Reading an antibody interface with a DUF5062 protein

The target is a DUF5062 domain-containing protein from Photobacterium. Its site is a largely helical surface with an adjoining loop, where hydrophobic side chains and exposed backbone lie among charged residues. The binder is an antibody Fv. All structures and binding outcomes here are computed predictions, and none comes from an experiment.

Target sequence: MKKTKNEAKLLKKALEIGFAFAKKQGFGDLDRSVGSTDRVECIYRLLVDCKQITPLAVDQEDGVHMKHKLVLWISRLLPPDHELLN

Starting design: VH: EVQLVESGGGLVKPGGSLRLSCAASGFTFSDYFMHWVRQTPEKRLEWVATINPDGSRTYFPDSVKGRFTISRDNAKNSLYLQMNSLRAEDTAVYYCARDSLDSPELSGYGMSVWGQGTTVTVSS VL: DIVMTQTPLSLSVTPGQPASISCKSSQRLVNIDGGSRVNWYLQKPGQSPQLLIYYTDIRFSGVPDRFSGSGSGTDFTLKISRVEAEDVGVYYCMQYNRYPYTFGGGTKVEIK

Co-folded model of the target and the binder:
């Protein structure tokens, strides 16, 4: 698994955008509904279900790999001059 | 059903000005990054301008920076390109193009849907 | 600015035969996920450009699977496994890794 610069900030951005995406898909305010349990897993599974990312292999389906998958997802979609990509 | 229709092209003398318009329909215009791309008589493609969904950020190559302004009116589903101090090398077909994603912060994959183009000729 | 150099400038292809178009960038085009922000467009005679491939190798919706993209770093390729009459036109690569976005010079594909 590759490490990325600004991974924590990219993850925060990915979660923010992921929950906004959930509202657009009709899931309402999922961020509040999930509470504090596992926001990363919530967004990961939403993005897989909505075919925005491909699922991890079964033996890699853990919190570390899910976080990284979300970071890579958002990195492809931010404007190329975004500070988090440089 | 997604349509982009450019208008406002024509013949103009060097140093003149021209304003292009792009009428959008079939999608939520206010959610998308929008672009202008031109095609020269030699058939080369050149990116000209980009504007984000709320119009707060604009981007230009050095070749047109300071002479061209991109704007949008989301209430009218319209995109504009104001071209000032026109030069012969600005002669081209100008295309309006929509980005691939409907997000205020995401530019997606660049130009995915293109209009039909409007022709600008800059000649003495 | 990033220069995108396409080769060949033109191709004459017998129907049903493969075609391959190369695009080389003047700088490495590597996003933090290791992928590259490179698109391929086709402009058929009398039409505006249409998106075929985005992000190096992902086919846009509705694009036939005979079109495929590949590449990394500075070298990118569009392949057509079996050229059909409707594939005639000018093909362009484009990078959107950095502003300004830049296009290759184009490759004209004709049926022999």
């Amino acid at each position: 698994m590759k490490k990325t610069k600004n991974e924590a900030k990219l993850l925060k951005k990915a979660l923010e955008i992921g929950f906004a995406f959930a509202k657009k898909q009709g899931f309402g305010d999922l961020d509040r509904s999930v509470g504090s349990t596992d926001r990363v897993e919530c967004i990961y599974r939403l993005l897989v279900d909505c075919k925005q990312i491909t699922p991890l292999a079964v033996d890699q389906e853990d919190g570390v790999h899910m976080k990284h998958k979300l970071v890579l997802w958002i990195s492809r979609l931010l404007p190329p001059d975004h500070e988090l990509l440089n | 059903e997604v349509q982009l229709v450019e208008s406002g092209g024509g013949l103009v003398k060097p140093g003149g000005s021209l304003r292009l318009s792009c009428a959008a329909s079939g999608f939520t215009f206010s959610d998308y990054f929008m672009h202008w791309v031109r095609q020269t008589p030699e058939k080369r493609l050149e990116w000209v301008a980009t504007i984000n969904p709320d119009g707060s950020r604009t981007y230009f190559p050095d070749s047109v920076k300071g002479r061209f302004t991109i704007s949008r009116d989301n209430a009218k589903n319209s995109l504009y390109l104001q071209m000032n101090s026109l030069r012969a090398e600005d002669t081209a077909v100008y295309y309006c193009a929509r980005d691939s994603l409907d997000s205020p912060e995401l530019s997606g994959y660049g130009m995915s849907v293109w209009g039909q183009g409007t022709t600008v000729t800059v000649s003495s | 600015d990033i220069v995108m150099t396409q080769t060949p400038l033109s191709l004459s292809v017998t129907p049903g035969q493969p075609a391959s178009i190369s695009c080389k960038s003047s700088q490495r085009l590597v996003n933090i996920d290791g992928g590259s922000r490179v698109n391929w467009y086709l402009q058929k005679p009398g039409q505006s450009p249409q998106l075929l491939i985005y992000y190096t190798d992902i086919r846009f919706s509705g694009v036939p699977d005979r079109f495929s993209g590949s590449g990394s770093g500075t070298d990118f390729t569009l392949k057509i496994s079996r050229v059909e009459a409707e594939d005639v036109g000018v093909y362009y690569c484009m990078q959107y890794n950095r502003y300004p976005y830049t296009f290759g010079g184009g490759t004209k594909v004709e049926i022999k």

Binder residues carry H: for the heavy chain or L: for the light chain, and target residues have no prefix. Numbering runs sequentially along each chain and follows no antibody scheme. At the start, CDR-H3 lies against I17 and L77 to P79, with salt bridges to K13 and K24, while the light chain meets S75, R76, P80 and their neighbors. Each design is compared with the parent, the best design so far.

Design 1 swaps R to W at position L:37, in CDR-L1, and is predicted to bind worse. The arginine hydrogen-bonds to the backbone of S75 and L78 and rests against P80. With tryptophan, the complex cannot be placed reliably. A rigid indole probably cannot reproduce the reach and hydrogen bonding of arginine, and the parent stays.

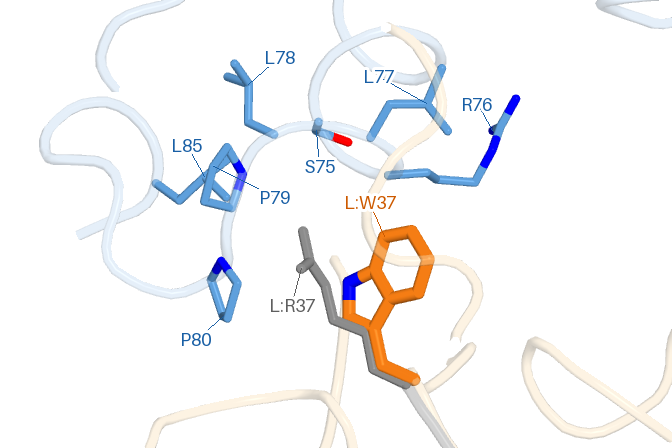
R to W at L:37, overlaid on the parent's pose near S75, L78 and P80, with the old side chain gray, the new one orange and target residues blue. Throughout, dashed lines are the polar contacts of just the one model drawn; only those that persist from model to model count as bonds in the text.

Design 2 swaps S to I at position H:103, in CDR-H3. Predicted binding is better. Serine has no lasting contact with the target, whereas isoleucine sits against F21, so covering that aromatic ring is the likely benefit. Elsewhere, L:Y101 takes over from L:R37 in packing against P80. This design becomes the parent.

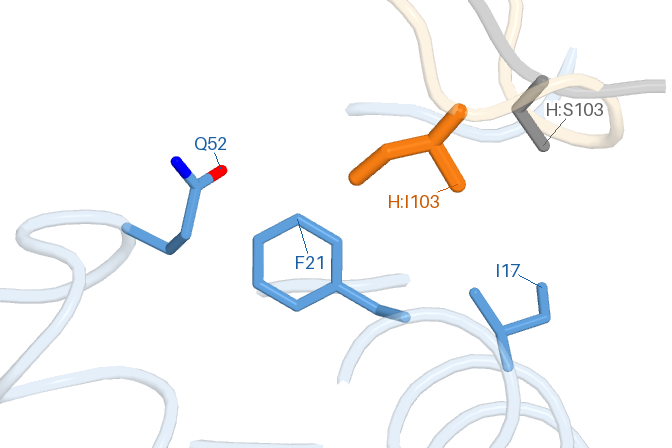
S to I at H:103, with I17, F21 and Q52.

Design 3 swaps D to Q at position H:31 and E to W at position H:105, and the pair is predicted to bind worse. In CDR-H1, a salt bridge to K24 gives way to a hydrogen bond and packing. In CDR-H3, tryptophan keeps I17, adds A20 and removes a like charge near E16, but gives up the salt bridge to K13. The lost charge pairs may outweigh the gains, though neither swap is tested alone.

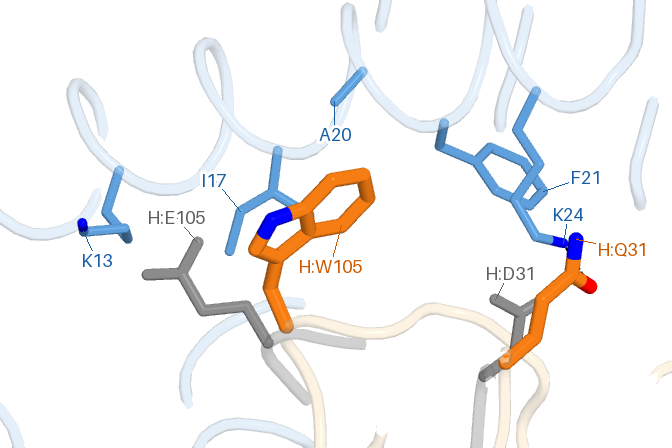
E to W at H:105 and D to Q at H:31, with K13, I17, A20 and K24.

Design 4 swaps I to F at position H:103, leaving predicted binding about the same. The ring keeps F21 and also reaches I17, A20 and K24, but H:L106 loses its contact with I17. The larger residue seems to redistribute packing without improving it, so isoleucine stays.

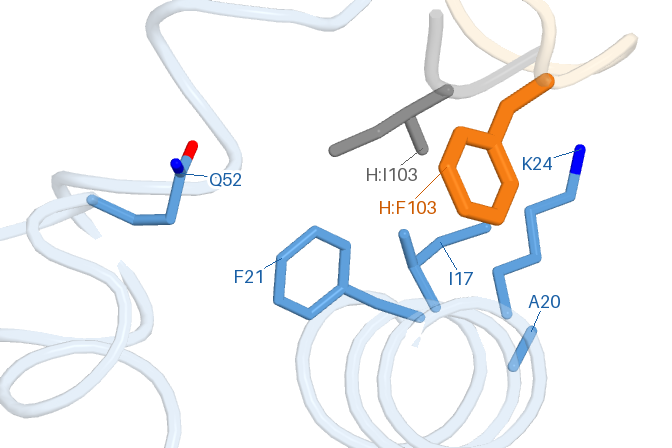
I to F at H:103, with I17, A20, F21 and K24.

Design 5 swaps S to T at position H:107, in CDR-H3, and is predicted to bind much like the parent. Both residues hydrogen-bond to the L77 backbone through main chain and side chain, and both touch P79. The shared hydroxyl plausibly explains the tie, although H:Y109 loses contact with L77. Serine is kept.

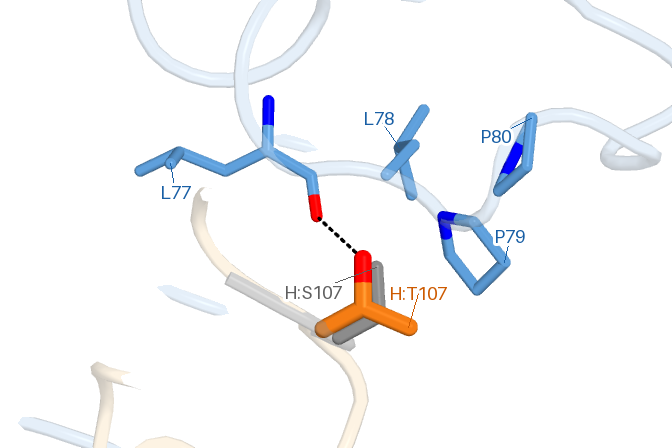
S to T at H:107, beside L77 to P80.

Design 6 swaps S to N at position H:107 and Y to M at position L:99. The prediction is far worse binding, with no dependable model of the complex. In the parent, the serine bonds to the L77 backbone and the CDR-L3 tyrosine covers P80 and D81. Disturbing both may loosen the hold on this stretch, but their effects cannot be separated.

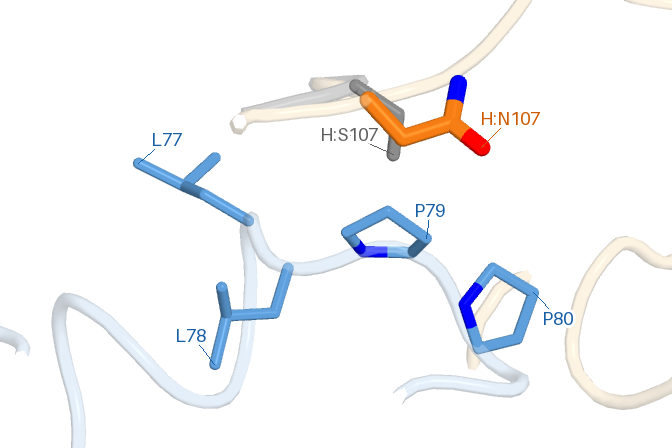
S to N at H:107, beside L77 to P80.

Design 7 swaps Y to I at position L:99 and is predicted to bind worse. Isoleucine keeps D81 but loses P80, and H:Y59 comes away from D81. New packing of H:I103 against I17 and L:R37 against P80 does not compensate. Aromatic rings often stack well on proline, which may favor tyrosine in this parent.

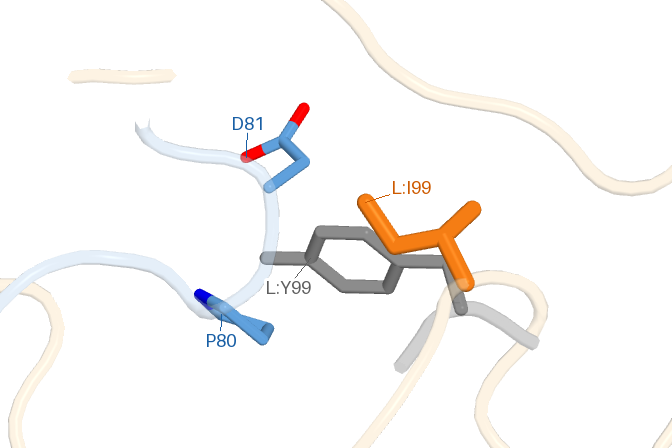
Y to I at L:99, with P80 and D81.

Design 8 swaps Y to V at position H:59 and I to L at position L:32. Together they are predicted to bind better. In CDR-H2, tyrosine presses against D81, while valine only grazes it. In CDR-L1, leucine keeps T4 and S75 and trades L85 for L72. H:Y109 also loses L77. These contacts offer no clear reason for the gain, but both swaps pass into the new parent.

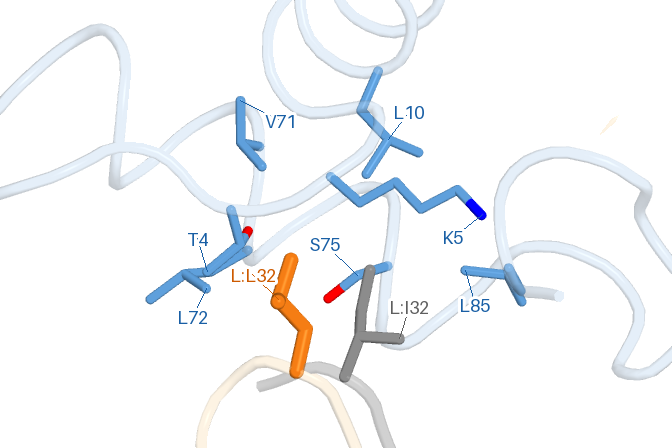
I to L at L:32, with T4, L72, S75 and L85.

Design 9 swaps L to N at position H:101 and D to L at position H:102, and predicted binding is far worse. The first of these CDR-H3 positions loses its packing against L77, and the second exchanges its bonds to K24 for contact with F21 and Q52. Although H:I103 gains I17 and W73, H:S107 and H:G108 lose hydrogen bonds to the L77 backbone, and H:E105 loses K13. The pair appears to unsettle the whole loop.

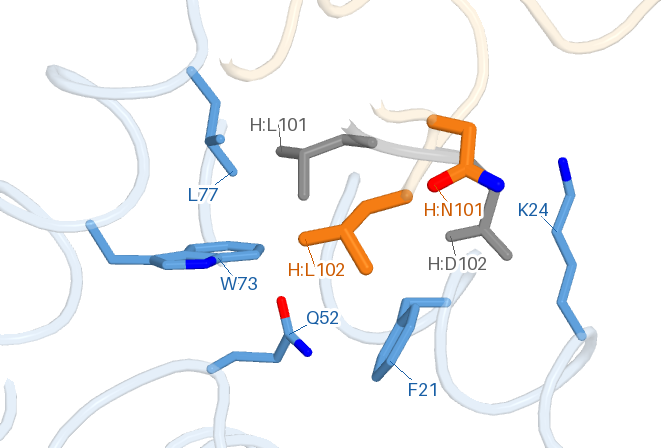
D to L at H:102 and L to N at H:101, with F21, K24, Q52 and L77.

Design 10 swaps L to V at position H:101, with essentially no change in predicted binding. The shorter valine only brushes L77, which suggests that leucine's fuller contact is dispensable. The parent is unchanged.

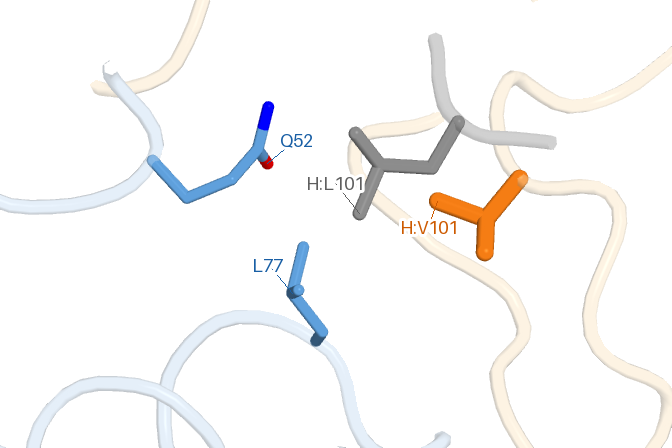
L to V at H:101, with Q52 and L77.

Design 11 swaps F to W at position H:33, V to Y at position H:59 and N to V at position L:97. It is predicted to bind about as well as the parent. Either aromatic residue in CDR-H1 lies against P79, and either CDR-L3 residue scarcely reaches P80. The tyrosine packs against D81 and hydrogen-bonds to it, while H:E105 loses its salt bridge to K13. A tie can conceal opposing effects, and none of these swaps is adopted here.

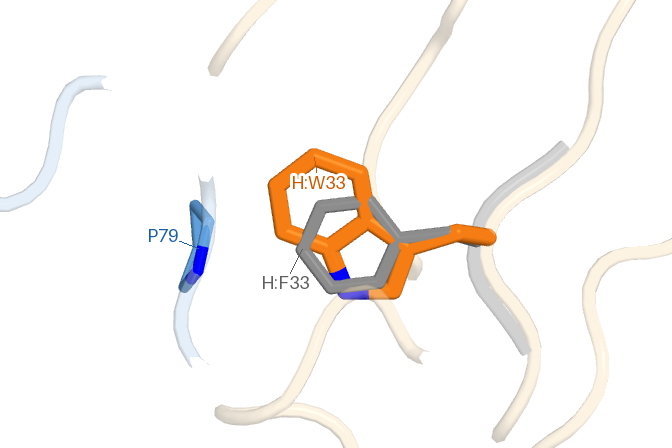
F to W at H:33, with P79.

Design 12 swaps V to Y at position H:59 alone and is predicted to bind far worse. Tyrosine again adds packing and a hydrogen bond at D81, but the H:S107 side chain loses its bond to the L77 backbone. The bulkier residue may shift the binder at a cost elsewhere. This supports a role for valine in design 8, while design 11 shows that the penalty for tyrosine depends on the accompanying swaps.

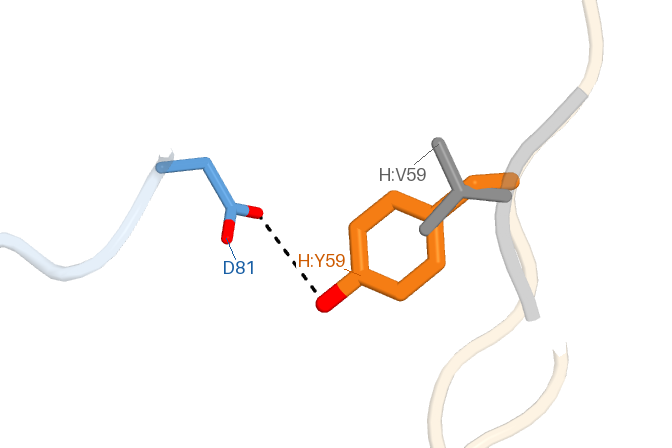
V to Y at H:59, with D81.

Design 13 swaps D to S at position H:31, D to N at position H:102 and Y to I at position L:99. Predicted binding holds roughly level. Both heavy-chain positions lose their salt bridges yet hydrogen-bond to K24, so charge there seems negotiable. Unlike in design 7, isoleucine reaches P80 as well as D81, and H:P104 gains A20, either of which may help. The parent stays.

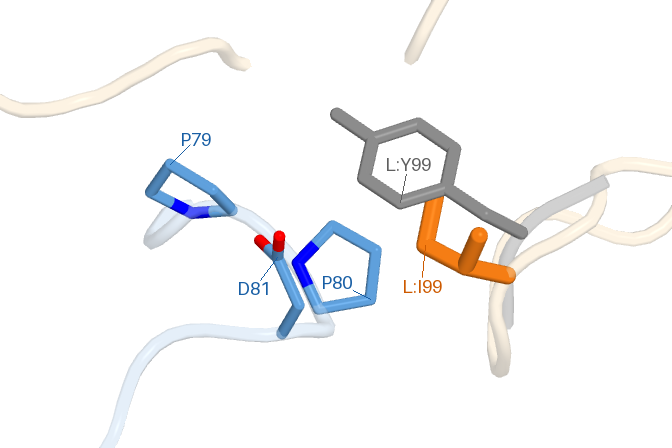
Y to I at L:99, with P79, P80 and D81.

Design 14 swaps F to W at position H:33, L to V at position H:101 and L to I at position L:32, a combination predicted to bind better. The heavy-chain positions keep P79 and L77, while L:32 moves from T4, L72 and S75 to K5, N6, L10 and L85. H:I103 gains W73, and the salt bridges from H:D102 to K24 and H:E105 to K13 disappear. Improved packing may outweigh those losses, but no single swap can take the credit. All three are carried forward.

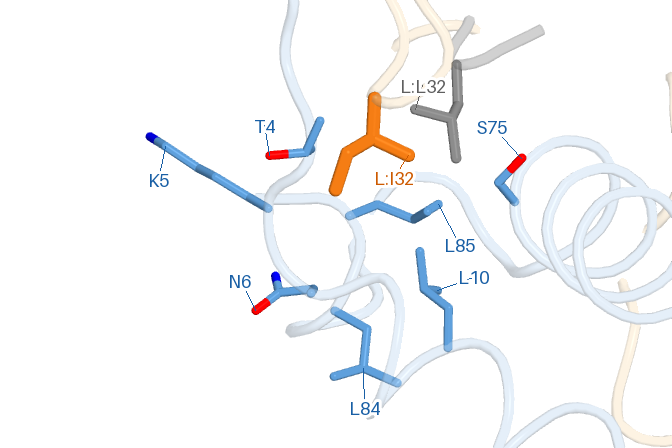
L to I at L:32, with T4, K5, N6, L10 and L85.

Design 15 swaps I to V at position L:32, R to T at position L:37 and N to D at position L:97. It is predicted to bind far worse, and no trustworthy pose emerges. The swaps shorten the side chain against L10 and L85, remove the arginine that bonds to the backbone of S75, R76 and L78, and introduce a charge near P80. Losing arginine is a plausible cause given design 1, though the other swaps may contribute.

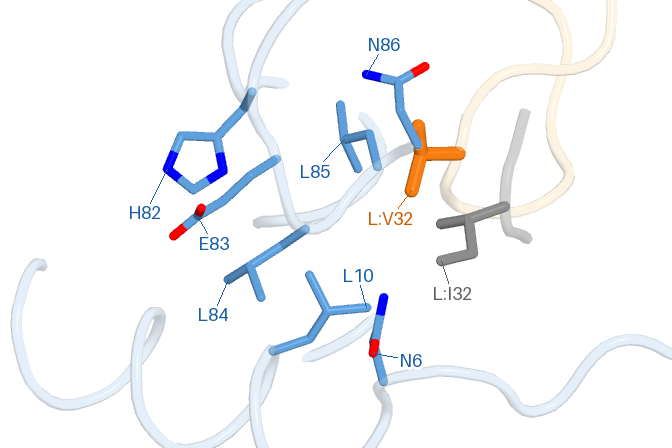
I to V at L:32, overlaid on the parent's pose near N6, L10 and L85.

The best overall is design 14, which is predicted to bind far better than the start. It differs by H:W33, H:V59, H:V101 and H:I103, with L:32 back at its original isoleucine.

Final design: VH: EVQLVESGGGLVKPGGSLRLSCAASGFTFSDYWMHWVRQTPEKRLEWVATINPDGSRTVFPDSVKGRFTISRDNAKNSLYLQMNSLRAEDTAVYYCARDSVDIPELSGYGMSVWGQGTTVTVSS VL: DIVMTQTPLSLSVTPGQPASISCKSSQRLVNIDGGSRVNWYLQKPGQSPQLLIYYTDIRFSGVPDRFSGSGSGTDFTLKISRVEAEDVGVYYCMQYNRYPYTFGGGTKVEIK

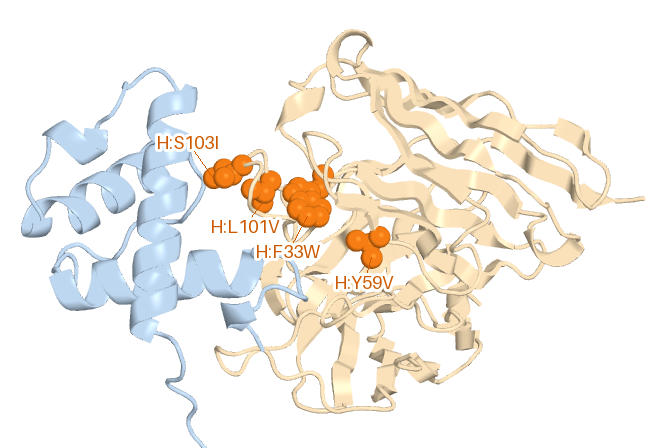
The whole final complex, with the target pale blue, the binder pale orange and side chains that differ from the start as orange spheres.

For this target, the predictions favor a binder that satisfies the exposed backbone from S75 to L78. That means arginine at L:37 and a small hydroxyl residue at H:107, supported by L:N31 and the backbone of H:G108. Around these bonds they favor hydrophobic packing: isoleucine or phenylalanine at H:103 against F21, leucine or valine at H:101 beside L77, an aromatic ring at H:33 against P79, and isoleucine or leucine at L:32. Tyrosine at L:99 is the safer cover for P80, and valine is the safer choice at H:59. The final model also places H:L106 among I17, W73, I74, L77 and L78, and pairs L:D33 with R76 and H:R57 with D81, though these positions are never varied.

The predictions disfavor replacing L:R37, reversing the hydrophobic and polar pattern at H:101 and H:102, and accepting extra contact at the expense of hydrogen bonds to the L77 backbone. Salt bridges to K13 and K24 appear more expendable, but giving them up for bulkier side chains does not by itself improve predicted binding.